The starting design is a nanobody that sits against a helix and the neighbouring loops of a Fido domain-containing protein from the DPANN group. All structures and effects on binding described here are computed predictions, not measurements.

Target sequence: MLEKNEVIKMKKNGIIILDKEEIIETNKIFNSGKLINESLDFLEAKIKAKKLRKDIKESIAAIACIYWNEIIINHPFIDGNKRTSVEVMLNFLHSNNFRIKCEMNSLIYMSLKIANKDIPQEKLIAWVLEKLEARK

Starting nanobody: QVQLVESGGGLVQAGGSLRLSCAASGSTVEFSYMGWYRQAPGKERELVAAIDDSGTEIYYADSVKGRFTISRDNAKNTVYLQMNSLKPEDTAVYYCAALEPGSPNFYWGQGTQVTVSS

Backbone model:
């Protein structure tokens, strides 16, 4: 019996990145974890290629929004994509010692705006950044 | 109906070069991401390189960094992979893939064989 979970497997300039398997495991909380496309590979590639902002907090907000937006928009799972996107984003923030200060209903409403393509990425980043705080 | 068609594969000696092309037909939409996967016999398919719609966010697998260059021509809906300093380990079927913007639609080419002999 050799189960050893490494929370910190990938880093991008000191930022902890969640991998494809962790996203799949998150969907299993809400659905089957079964993929209907390979967009998670491109999600990982996009995050690895992302040019970081000078401020670490701004970079964290930008990456959080990539997880949130791309999982909703590209619909990698049979079901549970909105709930998975939120949970993956929150797990990413937690792993990097941040949390988002808002009610869950706000995350649900913003997820609907993402799904309806009603919010530009920079506005989503600004919204997250405004509510982002360091954990202690 | 979107189809991705790869070309440019073949047999080459180690140290040589090949240029792969992948043209999308049946759509005028710019794909949000295009990329190249490869699959060697008995191995899992792996993403080798990817490029976003603007051409400014580019990913390479560690095994090909410095040797492979991905580029795209949005006017032609075509993505290219310039493969230099080829090694026998690069032998695989190479697949083009594309992600339709704002959609779960993910498209695959049928693959092109690249064989690198010593």
């Amino acid at each position: 019996m050799l189960e050893k979970n490494e929370v910190i497997k990938m880093k991008k300039n000191g930022i902890i990145i969640l991998d494809k398997e962790e996203i799949i495991e998150t969907n299993k909380i809400f659905n089957s974890g079964k993929l209907i496309n390979e967009s998670l590979d491109f999600l990982e590639a996009k995050i690895k290629a992302k040019k970081l902002r000078k401020d670490i907090k701004e970079s964290i907000a930008a990456i959080a929004c990539i997880y949130w937006n791309e999982i909703i928009i590209n619909h990698p799972f049979i079901d549970g994509n909105k709930r998975t996107s939120v949970e993956v984003m929150l797990n990413f923030l937690h792993s990097n010692n941040f949390r988002i200060k808002c009610e869950m209903n706000s995350l649900i409403y913003m997820s609907l705006k993402i799904a309806n393509k009603d919010i530009p990425q920079e506005k989503l980043i600004a919204w997250v950044l405004e509510k982002l705080e360091a954990r202690k | 109906q979107v189809q991705l068609v790869e070309s440019g594969g073949g047999l080459v000696q180690a140290g040589g070069s090949l240029r792969l092309s992948c043209a999308a037909s049946g759509s005028t939409v710019e794909f949000s991401y295009m990329g190249w996967y490869r699959q060697a016999p008995g191995k899992e398919r792996e993403l080798v390189a990817a490029i976003d719609d603007s051409g400014t966010e580019i990913y390479y697998a560690d095994s090909v960094k410095g040797r492979f260059t991905i580029s795209r021509d949005n006017a032609k809906n075509t993505v290219y992979l310039q493969m230099n300093s080829l090694k026998p380990e690069d032998t695989a079927v190479y697949y083009c893939a594309a992600l339709e913007p704002g959609s779960p639609n993910f498209y695959w080419g049928q693959g092109t064989q690249v064989t690198v002999s010593s």

Numbering is sequential along each chain and follows no antibody scheme. The target's Phe42 is surrounded by the binder's Tyr33 (CDR1), Tyr37 and Leu47 (framework), Ala50 (CDR2), and Leu99 and Phe106 (CDR3). CDR2 also reaches along the helix toward target Lys50, while CDR3 meets target Asn37 and Lys117. Each round mutates the current lead, initially this design, and only improvements carry forward.

The first round pairs Tyr59Val in CDR2 with Pro104Ser in CDR3. Judged against the current lead, they confer greatly diminished predicted binding. Tyr59 lay against target Ala45 and Lys48, and the Pro104 backbone hydrogen-bonded to target Asn37. The variant cannot be placed reliably, and either the lost aromatic surface or a looser loop could be responsible.

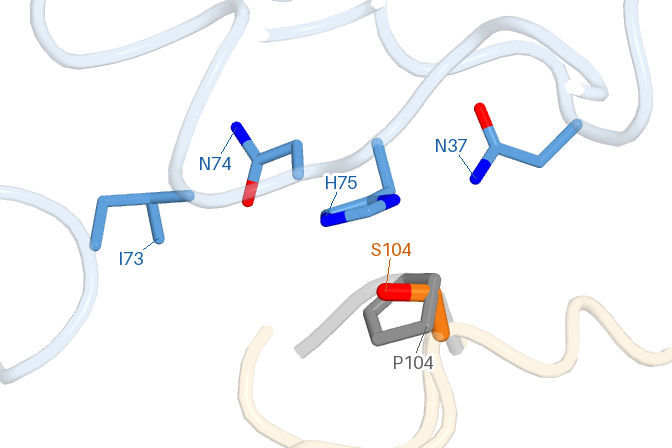
Pro104Ser near target Asn37, Ile73, Asn74 and His75, with the old side chain gray, the new one orange and target residues blue. These views use one predicted model apiece and draw its polar contacts as dashes; some don't hold up in repeat predictions, and the text doesn't count them.

With Phe106Gln in CDR3, the modelled interaction suffers badly. The ring rested on target Asn37, Glu38, Ser39 and Phe42, and without it no dependable binding arrangement emerges. A flexible, polar glutamine probably cannot replace that broad, flat surface.

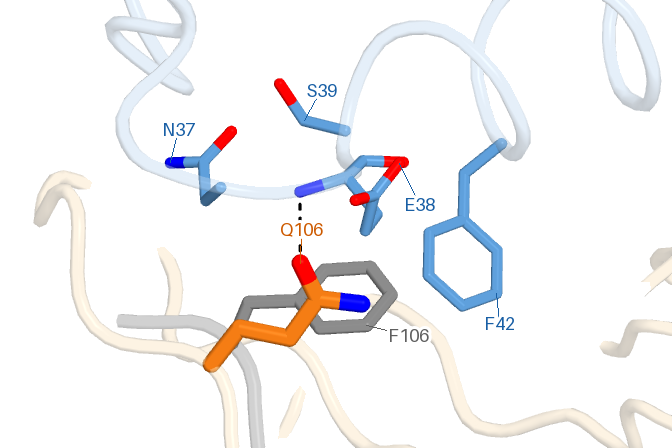
Phe106Gln beside target Asn37, Glu38, Ser39 and Phe42.

With Ile58Phe in CDR2, predicted binding is weaker than for the current lead. Either side chain only grazes target Ala49. Elsewhere, binder Pro104 gains contact with target Ile36, but Gly102 loses its backbone hydrogen bond to target Lys117 and Phe106 leaves target Ser39, suggesting that the bulkier ring shifts how the nanobody sits.

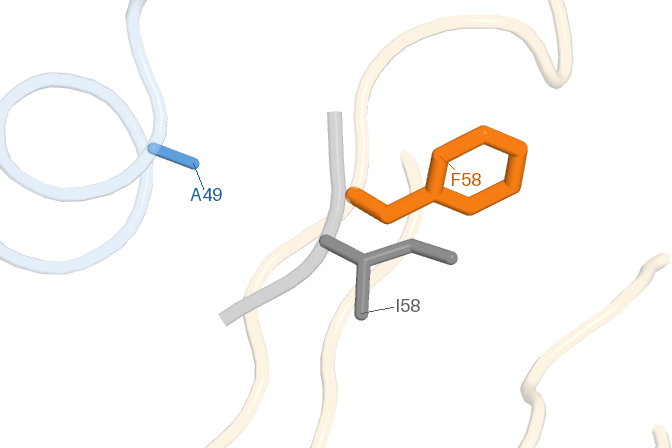
Ile58Phe beside target Ala49.

The next round combines Tyr33Asn and Pro104Leu, which confer diminished binding in the model. Asn33 still meets target Phe42 but lacks tyrosine's reach to Lys46. Leu104 trades the backbone hydrogen bond to target Asn37 for packing against His75, and binder Phe106 again leaves target Ser39. The cost cannot be assigned to either mutation alone.

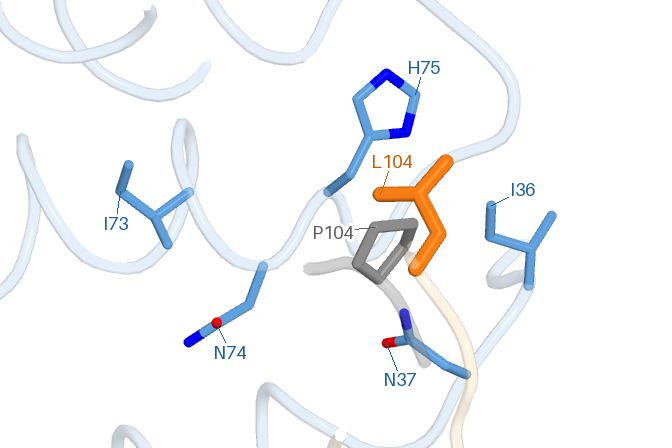
Pro104Leu among target Ile36, Asn37, Ile73, Asn74 and His75.

When Tyr59Arg accompanies Ala98Gly in CDR3, the predicted interaction suffers severely, and the variant has no trustworthy placement. Arginine would bring positive charge near target Lys48, where tyrosine packed. Ala98 only brushed target Phe42, but glycine may loosen the base of the loop. Either could explain the loss.

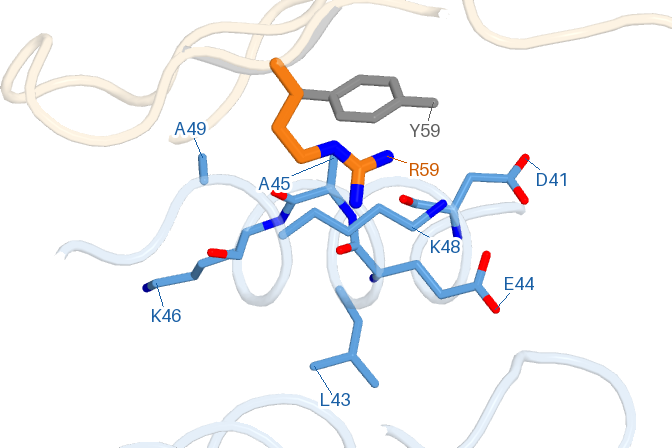
Tyr59Arg, laid onto the earlier design's pose, near target residues including Ala45, Lys46 and Lys48.

With Gly102Pro in CDR3, binding is expected to be weaker than for the current lead. The backbone hydrogen bond to target Lys117 gives way to a glancing contact with Ile73, and binder Phe106 comes off target Ser39. Proline may forbid a loop shape that glycine allows.

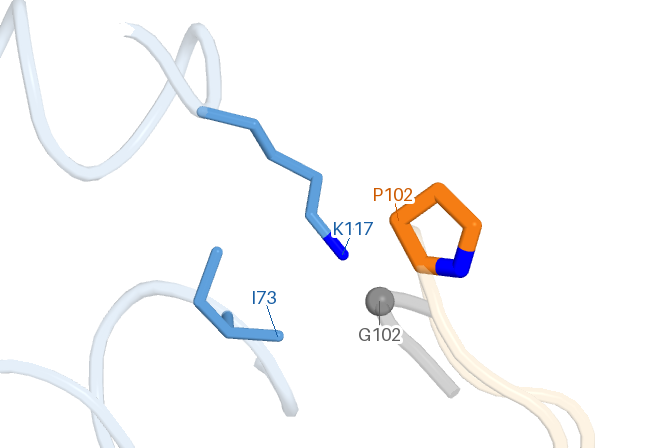
Gly102Pro with target Ile73 and Lys117.

Leu99Met in CDR3 confers essentially no change in predicted binding and is not kept. Methionine covers target Ser39, Phe42 and Asn74 just as leucine does, consistent with a site that accepts either similarly sized hydrophobic side chain.

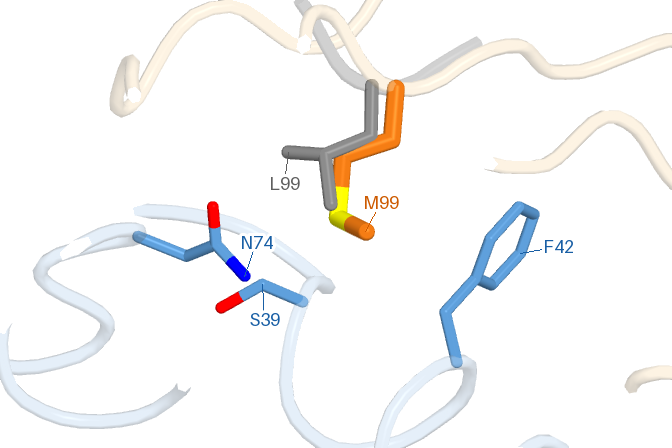
Leu99Met against target Ser39, Phe42 and Asn74.

With Ala98Phe, the computed interaction benefits, and this variant becomes the current lead. Alanine skimmed target Phe42, whereas phenylalanine makes no lasting target contact. Binder Glu57 gains packing on target Ala49, while Ala50 loses target Phe42 and Phe106 loses target Asn37. These contacts do not explain the gain, though the ring might brace CDR3 from within.

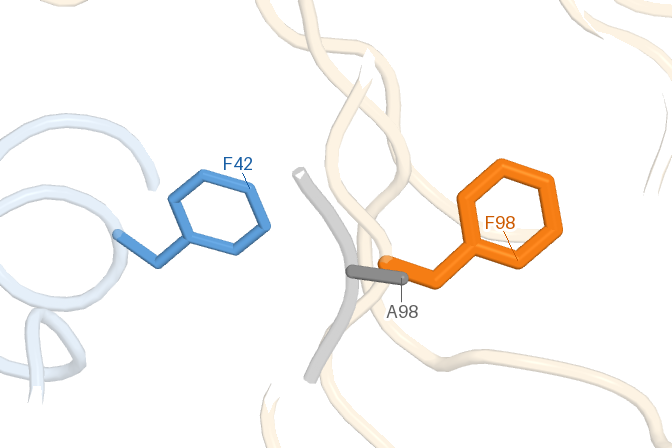
Ala98Phe near target Phe42.

With Glu100Gln and Phe106Gly together in CDR3, predicted binding is far weaker than for the current lead. Neither residue at position 100 holds a target contact. Gly106 gives up the ring's packing on target Glu38, Ser39 and Phe42, and merely skims Asn37 and Glu38. Binder Tyr37 and Leu47 also lose target Phe42, and the hydrogen bond to target Lys117 disappears. Given the Phe106Gln result, the missing ring is the likelier cause.

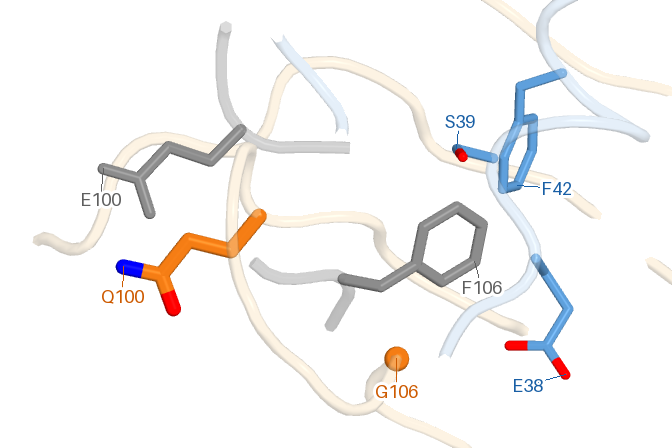
Phe106Gly and Glu100Gln with target Glu38, Ser39 and Phe42.

The following round joins Tyr33Met with Glu57Tyr in CDR2. They confer improved predicted binding, and both enter the current lead. Met33 keeps target Phe42 but releases Lys46. Glu57 had a salt bridge to target Lys50 and a hydrogen bond to the backbone of Lys51. Tyr57 gives these up, keeps the packing on target Ala49 and Lys50, and adds Lys46, plausibly because a ring suits the hydrocarbon stems of lysines.

Elsewhere, binder Ala50, Leu99 and Pro104 pick up target Phe42, Ser39 and Ile36 respectively, while Gly102 loses its bond to target Lys117. Neither mutation can be credited alone.

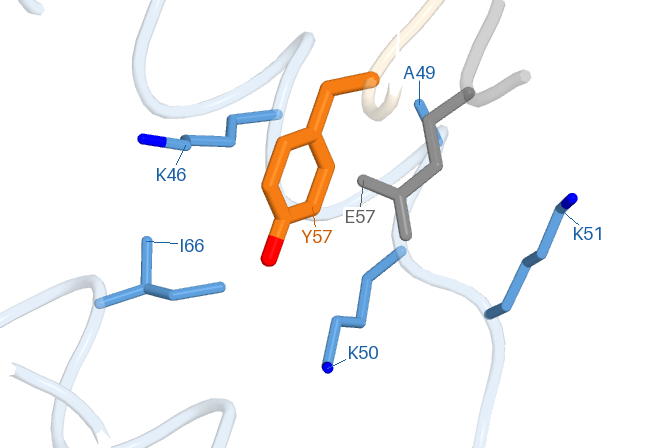
Glu57Tyr among target Lys46, Ala49, Lys50, Lys51 and Ile66.

With Thr28Asn in CDR1, the modelled interaction suffers. Neither residue engages the target steadily, so the contacts offer no explanation.

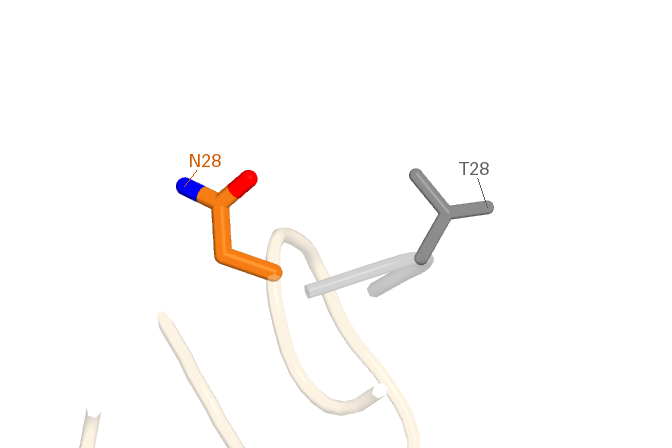
Thr28Asn, with the old binder laid onto the new pose and no target residue close enough to draw.

With Pro101Lys in CDR3, predicted binding is stronger, and the mutation joins the current lead. Proline lightly touched target Ile73, Asn74 and Lys117, while lysine has no stable partner on the target. However, binder Gly102 recovers its hydrogen bond to target Lys117, and Pro104 moves from target Ile36 to His75. Removing proline's constraint may let the loop settle more favorably.

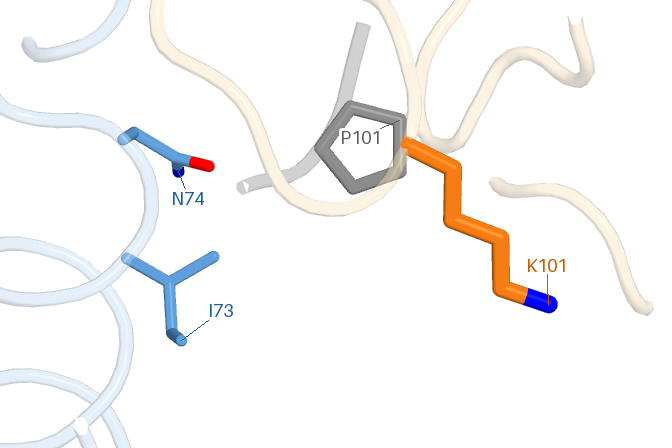
Pro101Lys near target Ile73 and Asn74.

Judged against the current lead, Ile58Thr confers diminished computed binding. The marginal contact with target Ala49 persists, and binder Tyr57 even gains a hydrogen bond to target Lys50. The contacts leave the loss unexplained, although a polar side chain may support CDR2 less well.

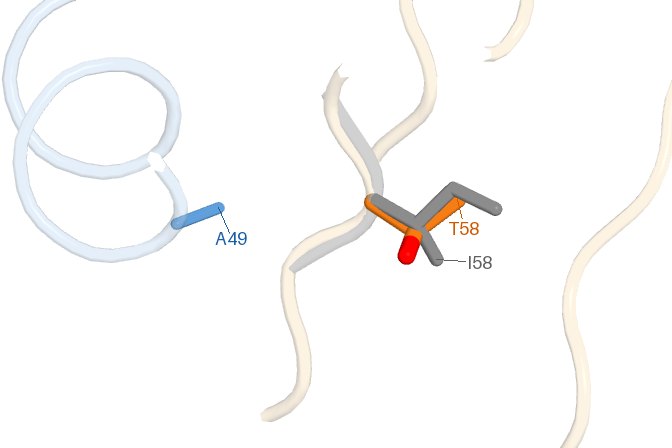
Ile58Thr beside target Ala49.

The predicted interaction with the Ile58Val variant is essentially unaffected, so isoleucine stays. Valine likewise only grazes target Ala49. Since it resembles threonine in shape, the comparison suggests that hydrophobic character matters here.

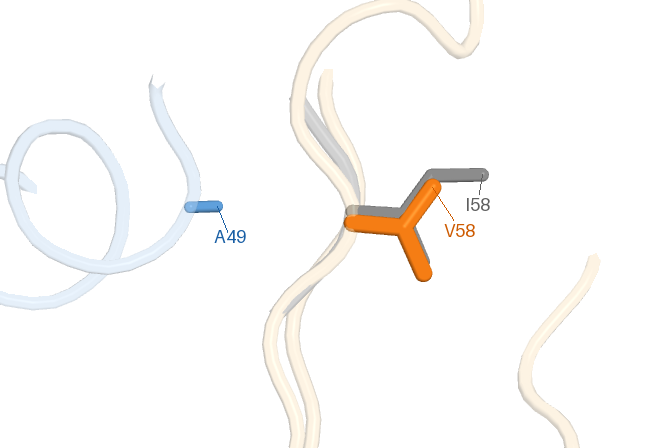
Ile58Val beside target Ala49.

With Met33Phe in place, modelled binding is about the same as for the current lead, so methionine stays. The ring keeps target Phe42 and adds Lys46, which may bring little because binder Tyr57 already covers that lysine.

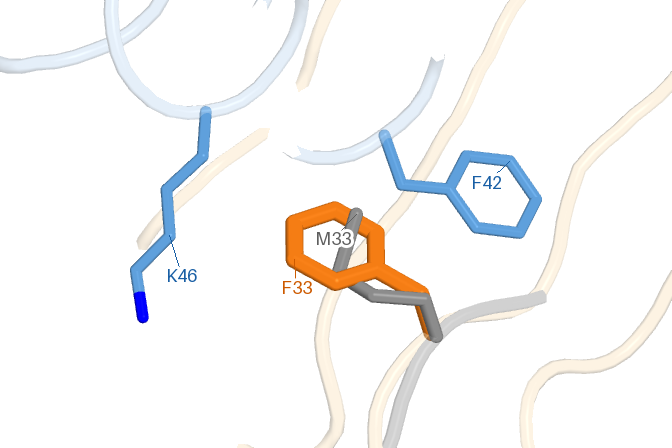
Met33Phe against target Phe42 and Lys46.

The best design overall carries Tyr33Met, Glu57Tyr, Ala98Phe and Pro101Lys. Its predicted binding is far better than the starting design's, and its interface is modelled with confidence.

Final nanobody: QVQLVESGGGLVQAGGSLRLSCAASGSTVEFSMMGWYRQAPGKERELVAAIDDSGTYIYYADSVKGRFTISRDNAKNTVYLQMNSLKPEDTAVYYCAFLEKGSPNFYWGQGTQVTVSS

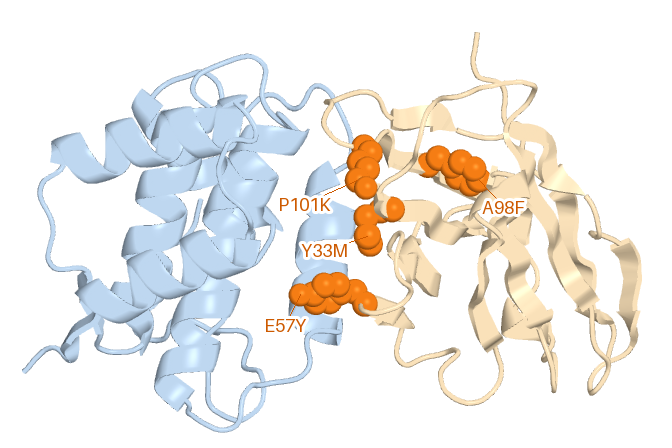
The final complex, with the target pale blue, the binder pale orange and the side chains that differ from the start as orange spheres.

The predictions favor a binder that surrounds target Phe42 with hydrophobic side chains, here Met33, Leu47, Ala50, Leu99 and Phe106. The aromatic ring at 106 has the clearest support, while 33 accepts methionine or phenylalanine and 99 accepts leucine or methionine. In the framework, Tyr37 hydrogen-bonds to target Asp41 and Trp108 rests on target Glu38, though neither is varied. Along the target's Ala45 to Lys50 stretch, tyrosines at binder positions 57 and 59 are favored, on evidence from paired mutations only.

Behind these contacts, the predictions favor isoleucine or valine at binder position 58, phenylalanine at 98, lysine over proline at 101, and glycine at 102, with Pro104 retained beside target Asn37 and His75. They argue against removing the ring at 106 and probably at 59, and against proline at 102, phenylalanine or threonine at 58, and asparagine at 28.